The target was the IIB subunit of a lactose/cellobiose-specific phosphotransferase system from Lactobacillaceae, part of the machinery that phosphorylates sugars as bacteria import them. Its binding site was made mostly of loops, one rich in glycine, together with a few helical residues.

The target had this sequence: MNILLACGGGMSSSILAEALSKEAQNNGVTWEVNESSIDRVEDDLQEKDYQIVLLAPQVSFRKKYIAGLAEEKGAKLVLIPMTMYTPAKAKELFQLVNKEADHEL

The starting minibinder, 86 residues long, had this one: PRELEIVVNKLRDFVKELQAGKSTLTTAEQFAVFDKLNQKFVKEMIKLFDAIEASGGDKDLKRAHKKYFSRYNGLFEAFIFFFFNN

Backbone model:
């Protein structure tokens, strides 16, 4: 499953993306979690098929825009709560994403 | 933009207190404070984005939007990284 993490840039998104992918592997599933800055999301969604778009809380003011892009590509948008935006919460974030991925698209 | 300046300065001051070890708050309380300020920032950025659209893309408003997002993003990273270290 391909997941695009829409963020404002910086190291925190790369670390979280790696932690989430590792948590998926620990649960016997393969998730490719790629980060994308908010101004790259449209281009990145055209370059690869993603099933989930994760929206970082730092860019939640662009939720309406990103939701439109995700819907156009048939991807589901999931907003990451601030309290889950750390590697220590990767298990909780995995459960959130896994629950959303179980829903019929 | 004056509300954005106030919010970003409050975020900066809060993050500086955390980094200096001066905070008496629990981790949960620190996230709650940061999240409240984040919610204010988001609200003001939506207002600024709406003003940009209403003006047909006013250049000064676009510049302000870029400035405050860049400043905020640095503070968001500093806050999150405070909790990433071992």
């Amino acid at each position: 499953m391909n997941i695009l993490l829409a963020c404002g840039g910086g190291m925190s998104s790369s670390i979280l993306a790696e932690a989430l992918s590792k948590e998926a592997q620990n649960n016997g599933v393969t998730w490719e979690v790629n980060e994308s800055s908010i101004d790259r999301v449209e281009d990145d969604l055209q370059e690869k098929d993603y099933q989930i778009v994760l929206l970082a809380p730092q860019v939640s003011f662009r939720k309406k825009y990103i939701a439109g892009l995700a819907e156009e590509k048939g991807a589901k948008l999931v907003l990451i709560p601030m309290t889950m935006y750390t590697p220590a919460k990767a298990k909780e974030l995995f459960q959130l994403v896994n629950k959303e991925a179980d829903h019929e698209l | 933009p004056r509300e954005l300046e106030i919010v970003v300065n409050k975020l900066r001051d809060f993050v500086k207190e955390l980094q200096a070890g001066k905070s008496t708050l629990t981790t949960a309380e620190q996230f709650a404070v940061f999240d409240k300020l984040n919610q204010k920032f988001v609200k003001e950025m939506i207002k600024l984005f709406d003003a940009i659209e209403a003006s047909g893309g006013d250049k000064d408003l676009k510049r302000a939007h870029k400035k405050y997002f860049s400043r905020y993003n640095g503070l968001f990273e500093a806050f999150i990284f405070f909790f990433f270290n071992n």

The binder's helix 2 lay against target residues including F61 and M82, while helix 3 reached the stretches around S12, Q58 and Y85. Every structure here was computed, and every change in binding was a prediction rather than a measurement. Each candidate was made from, and compared with, the best design up to that point, which I'll call the reference.

Let's begin in helix 3 with F84I, a variant predicted to bind more tightly than the starting design. The phenylalanine had touched target S12, I15, T86 and P87, and isoleucine kept only I15 and P87. A compact, branched side chain may have fitted those two nonpolar residues more comfortably, though the contacts alone did not explain the gain. This candidate became the reference.

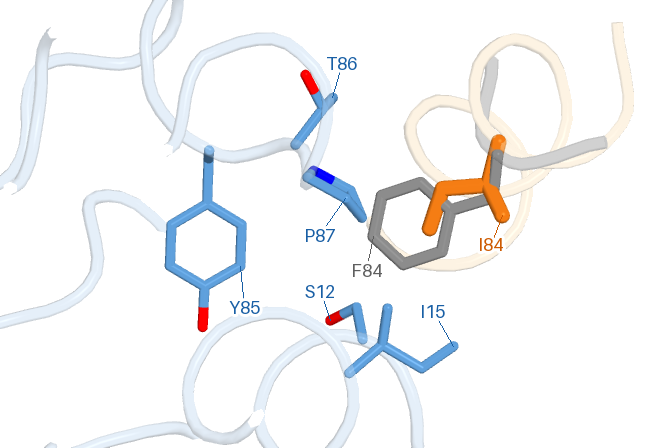
F84I is shown with the old side chain in gray, the new one in orange, and target S12, I15, Y85, T86 and P87 in blue. Each close-up shows one of several predicted models, with close polar atoms joined by dashes; the text goes by what most predictions agree on, which may be fewer bonds.

D35W, in helix 2, was highly detrimental to predicted binding. The aspartate had rested against target M82, but with tryptophan the binder could not be placed reliably on the target. Perhaps the large ring had no room there, although there were no dependable new contacts to check that against. D35 stayed.

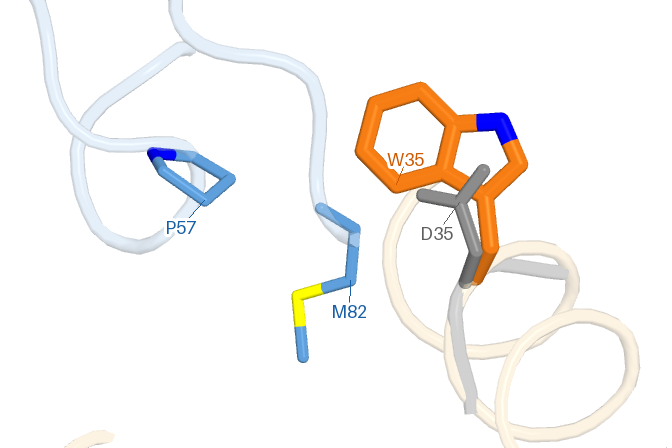
D35W is shown beside target P57 and M82.

Introduced into the reference, N73Y produced a loss in computed binding. This helix 3 asparagine had made a hydrogen bond to target Q58. Tyrosine instead lay against G8, G10 and Q58 and bonded to the backbone of G10, while the binder's E77 lost its packing on G10. The ring apparently gave up a useful polar contact and intruded on a neighbor, and it was dropped.

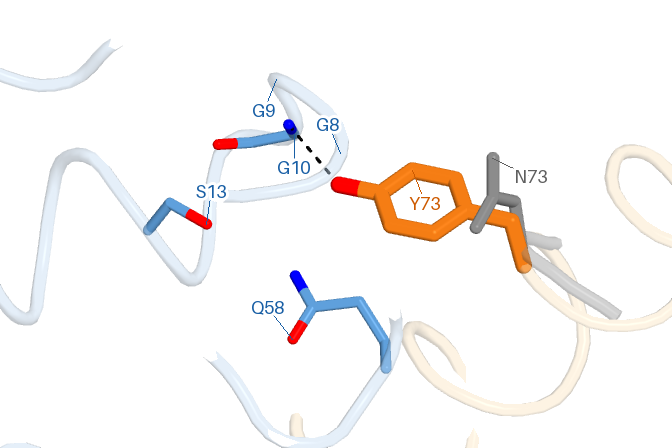
N73Y is shown with target G8, G9, G10, S13 and Q58.

E77T, one turn along, likely made the binder a looser one. Glutamate had packed against target G10 and formed hydrogen bonds with both the backbone and the side chain of S12, whereas threonine only grazed S12. Threonine can form hydrogen bonds too, but it was probably too short to reach these partners. The reference kept E77.

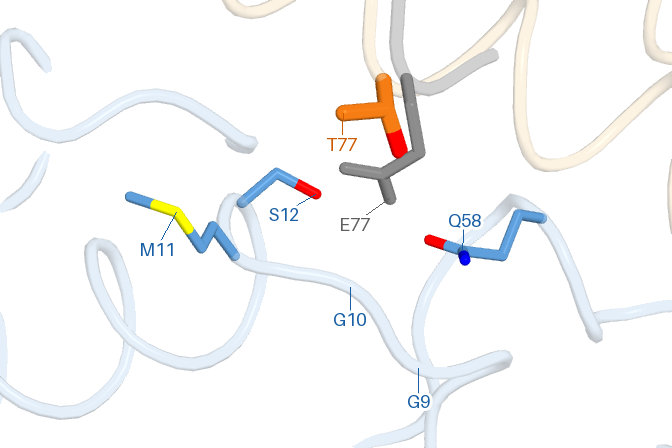
E77T appears alongside target G9, G10, M11, S12 and Q58.

Two mutations in helix 2, F34V and F49E, together made predicted binding much stronger. Valine kept the contact with target M82 using a smaller side chain. At position 49, phenylalanine had leaned on target R62, and glutamate formed a salt bridge with it while also touching F61. Elsewhere, the binder's F31 reached T86, and its N38 gained packing and a backbone hydrogen bond with P57, as though the helix had settled closer. This comparison could not divide the credit, and both mutations entered the reference.

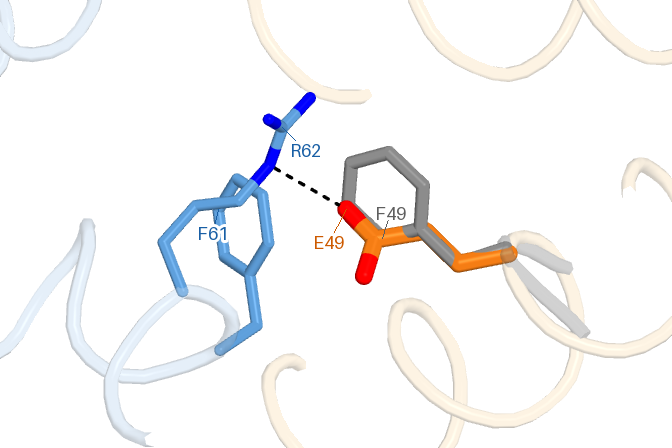
F49E, one of the paired mutations, is shown with target F61 and R62.

Against that reference, N9S was predicted to leave binding essentially unchanged. The position lay in helix 1, where neither asparagine nor serine made any lasting contact with the target, so there was presumably little to gain or lose. N9 was retained.

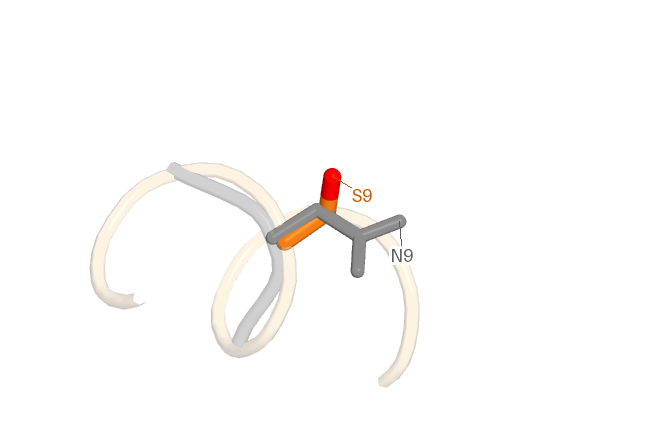
N9S is shown with no target residue close enough to be drawn.

The K66N variant was expected to bind about as tightly as the reference. Although it sat in helix 3, the lysine had no consistent partner on the target, and neither did the asparagine. The positive charge seemed to matter little, and the mutation was not carried forward.

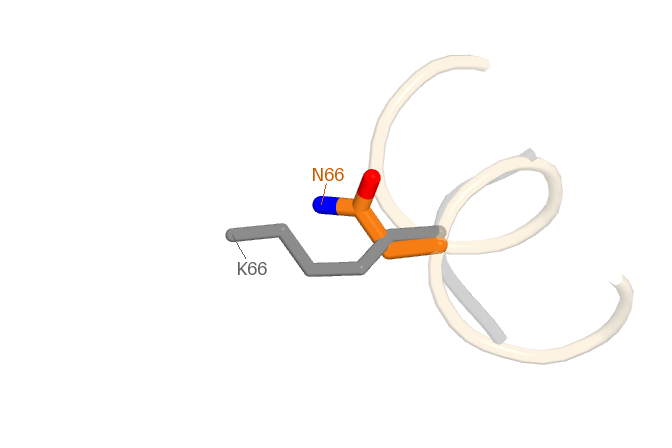
K66N appears without target residues, none being near enough to draw.

For modelled binding, E49G was roughly neutral. Glycine gave up the salt bridge to target R62 and the contact with F61, and the binder's F31 lost touch with T83. So the salt bridge looked dispensable. The earlier paired gain may have come from valine at 34, from removing phenylalanine at 49, or from both. E49 remained in the reference.

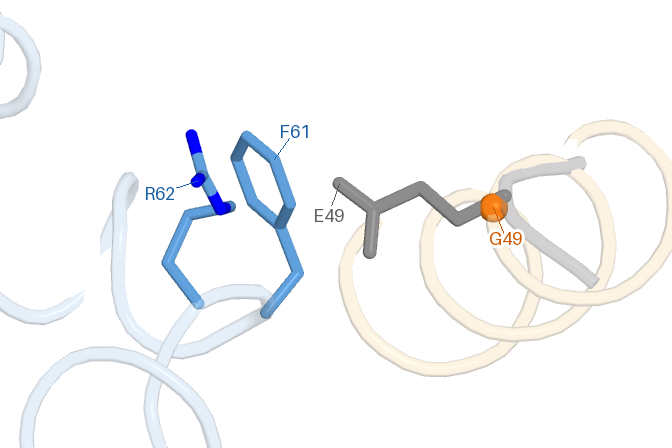
E49G is shown next to target F61 and R62.

Placed in helix 2, V42I produced no net change in predicted binding. Valine had touched target F61, and isoleucine, one carbon larger, reached Q58 and S60 as well. Touching more of the target brought no evident benefit, and the reference kept its valine.

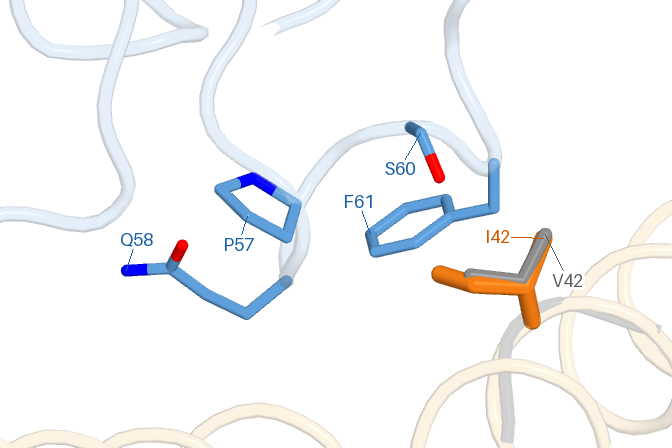
V42I is shown among target P57, Q58, S60 and F61.

Combining V42I with H65Y likely made the binder neither tighter nor looser. This time isoleucine added only target S60 to the existing F61 contact. In helix 3, tyrosine lay against F61 as histidine had, while the binder's E49 lost contact with that ring. The pair seemed merely to rearrange the packing around F61, and neither mutation was kept.

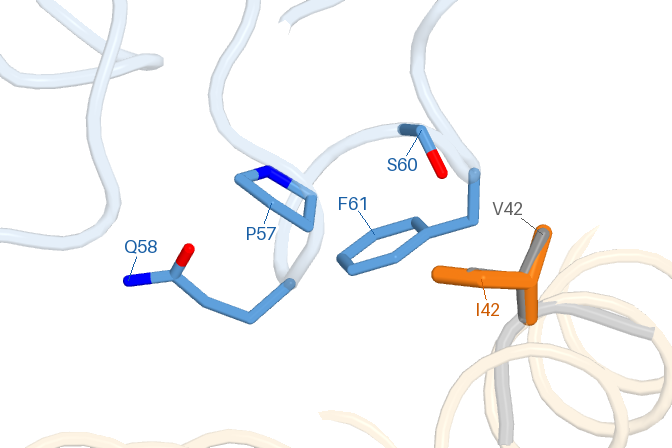
V42I, from the pair with H65Y, is shown with target P57, Q58, S60 and F61.

V42F made computed binding much weaker. Like isoleucine on its own, phenylalanine extended from target F61 to Q58 and S60, but look at what happened one turn away. The binder's N38 lost its hydrogen bond to the P57 backbone and its packing on P57 and M82. A new contact between binder F69 and target G8 did not compensate. The ring may have wedged this part of helix 2 away from the target, and V42 stayed.

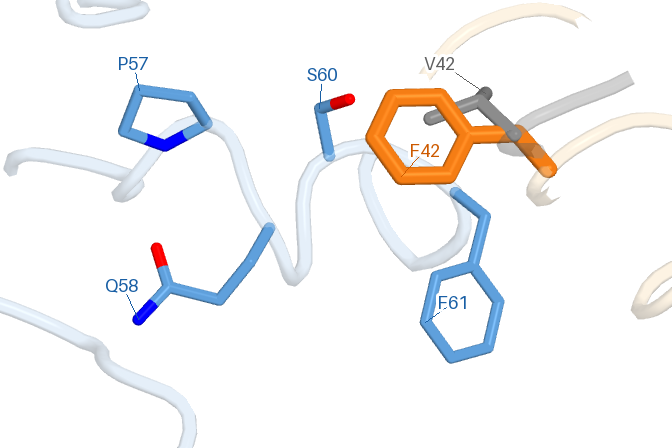
V42F appears with target P57, Q58, S60 and F61.

Against the reference, N38Y was predicted to give a far poorer binder. Asparagine had fitted against target P57 and M82, with a hydrogen bond to the proline's backbone. With tyrosine, no trustworthy arrangement of the complex emerged. A space suited to a small amide may not have held an aromatic ring, though that was only an inference. N38 was retained.

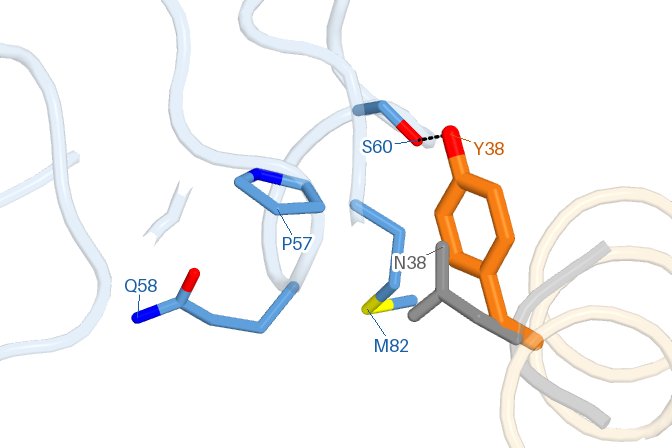
N38Y is shown near target P57, Q58, S60 and M82.

Back in helix 3, the F81M variant was predicted to bind more tightly than the reference. Methionine touched the same target residues as phenylalanine, namely M11, S12 and I15, and the binder's E77 gained packing against S12. A flexible nonpolar chain may have followed this surface better than a rigid ring, letting the nearby glutamate settle in. F81M joined the reference.

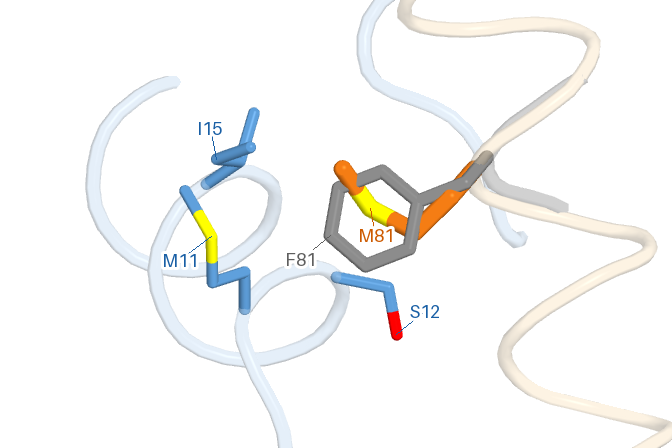
F81M is shown against target M11, S12 and I15.

I46F, in helix 2, was detrimental to modelled binding. Isoleucine had packed against target F61, whereas the larger phenylalanine hardly met it. Two aromatic rings need a suitable geometry to pack well, and this position probably did not supply it. The reference kept I46.

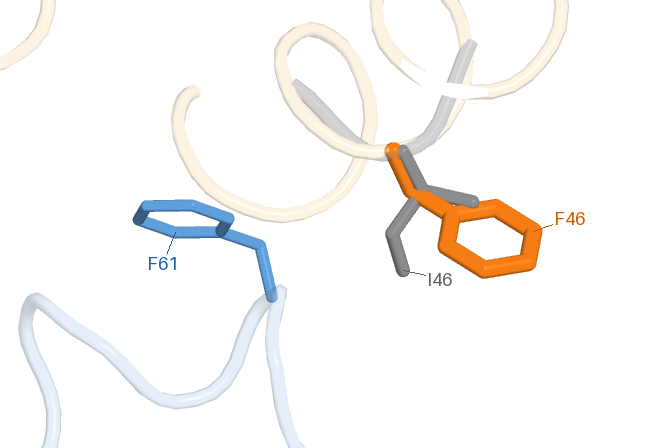
I46F is shown beside target F61.

Introduced alone into the reference, H65Y produced no appreciable change in computed binding. Either ring contacted target F61, and tyrosine again came with the loss of the contact between binder E49 and F61. This position seemed to accept both side chains, and the histidine stayed.

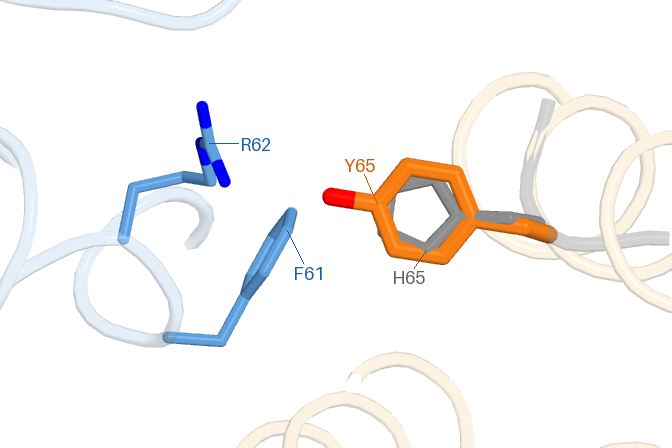
H65Y appears with target F61 and R62.

F76Q likely loosened the binder's hold. From helix 3, phenylalanine had spanned target P57, Q58, M82 and Y85, and glutamine kept only Q58 and M82. The binder's F79 and I80 picked up contacts with M82, while N38 lost its own. A polar amide was apparently a poor substitute for a broad nonpolar face against proline and tyrosine, so F76 remained.

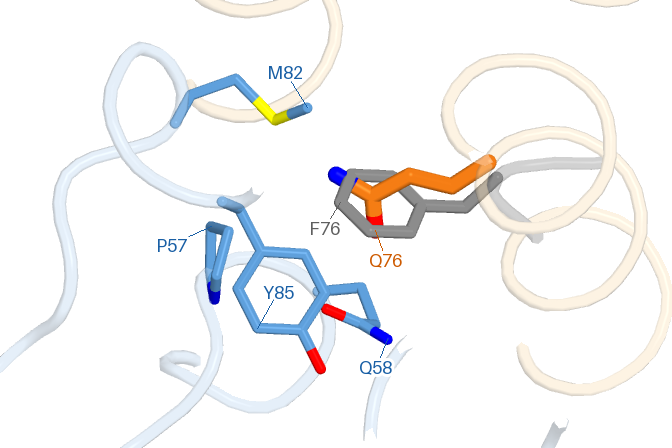
F76Q is shown among target P57, Q58, M82 and Y85.

N38H made predicted binding much weaker. Histidine preserved the asparagine's hydrogen bond to the target P57 backbone and its packing on P57 and M82, and even added a hydrogen bond to S60. Farther off, however, binder F31 lost target T86, and binder N73 lost its hydrogen bond to Q58. Fitting the ring may have shifted the whole binder, since the local contacts did not explain so large a loss. The mutation was dropped.

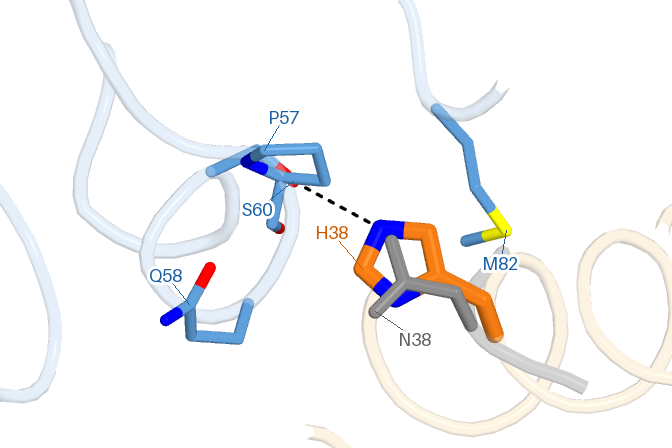
N38H is shown with target P57, Q58, S60 and M82.

Together, N38M and Y72N were predicted to leave a poorer binder than the reference. Methionine touched target P57 and Q58, but lacked the backbone hydrogen bond and the M82 contact. In helix 3, tyrosine had rested on Q58, which the shorter asparagine scarcely reached. Binder F79 gained a contact with M82. Either mutation could have caused the loss, and neither was kept.

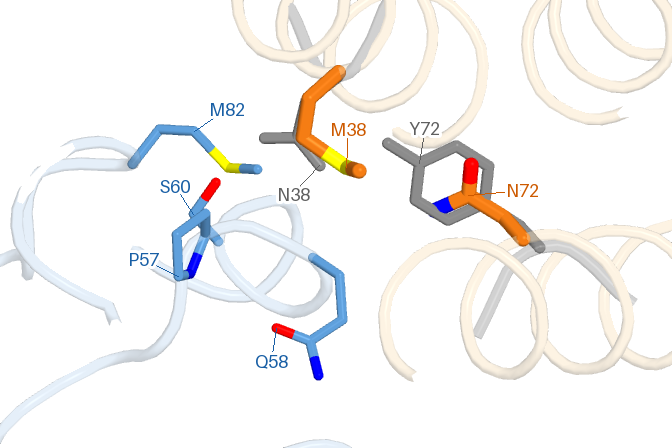
N38M and Y72N are shown with target P57, Q58, S60 and M82.

The variant carrying V34L and Y72R was expected to bind far less tightly than the reference. Valine had contacted target M82 and tyrosine Q58, but the new complex was too uncertain for its contacts to be read. Extra bulk at 34 or a new charge at 72 might have been responsible, and the two could not be separated. The reference stood.

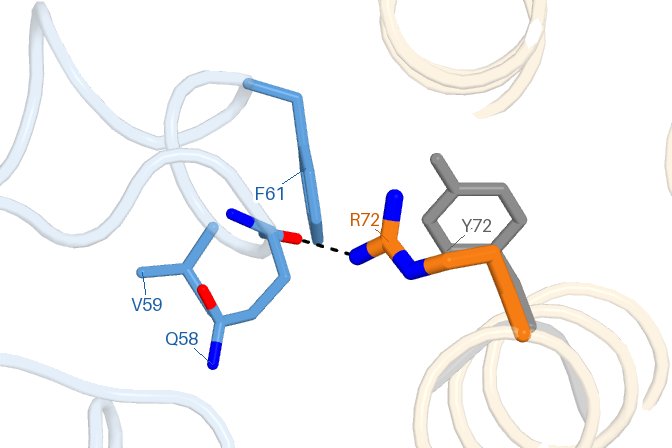
Y72R, from the pair with V34L, is shown near target Q58, V59 and F61.

The best design of the series therefore carried F34V, F49E, F81M and I84 in place of F84. It was predicted to bind far better than the start, and its interface was modelled with confidence.

Its sequence was: PRELEIVVNKLRDFVKELQAGKSTLTTAEQFAVVDKLNQKFVKEMIKLEDAIEASGGDKDLKRAHKKYFSRYNGLFEAFIMFFINN

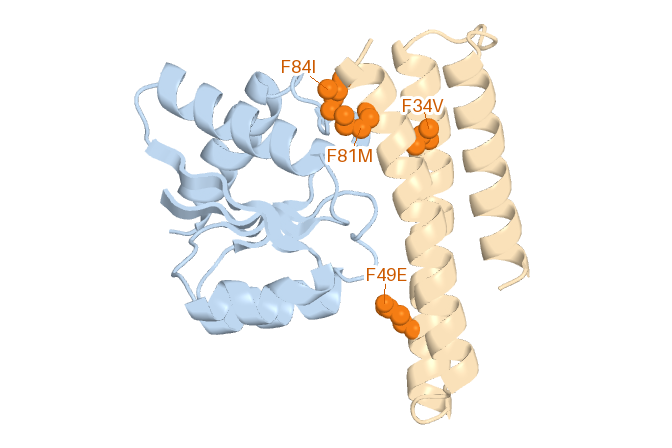
The whole final complex is shown with the target in pale blue, the binder in pale orange, and the side chains that differ from the start as orange spheres.

So what did this target want from a binder? The predictions favored polar side chains of the right length at three binder positions: asparagine at 38 for the backbone of target P57, asparagine at 73 for Q58 and G8, and glutamate at 77 for S12 and the adjoining backbone. For packing, they favored phenylalanine at 76 across target P57, M82 and Y85, flexible methionine at 81 and compact isoleucine at 84 against I15, and branched aliphatic residues at 42 and 46 against F61. Valine at 34, against M82, was favored as part of a pair with glutamate at 49, although the salt bridge from 49 appeared optional.

Binder positions 9, 65 and 66 tolerated the substitutions tried. What the predictions disfavored was shortening E77, making position 76 polar, or putting rings at 35, 38, 42, 46 or 73, even when a ring touched more of the target. They tended to favor a side chain that fitted its own place and left the binder's other hydrogen bonds intact.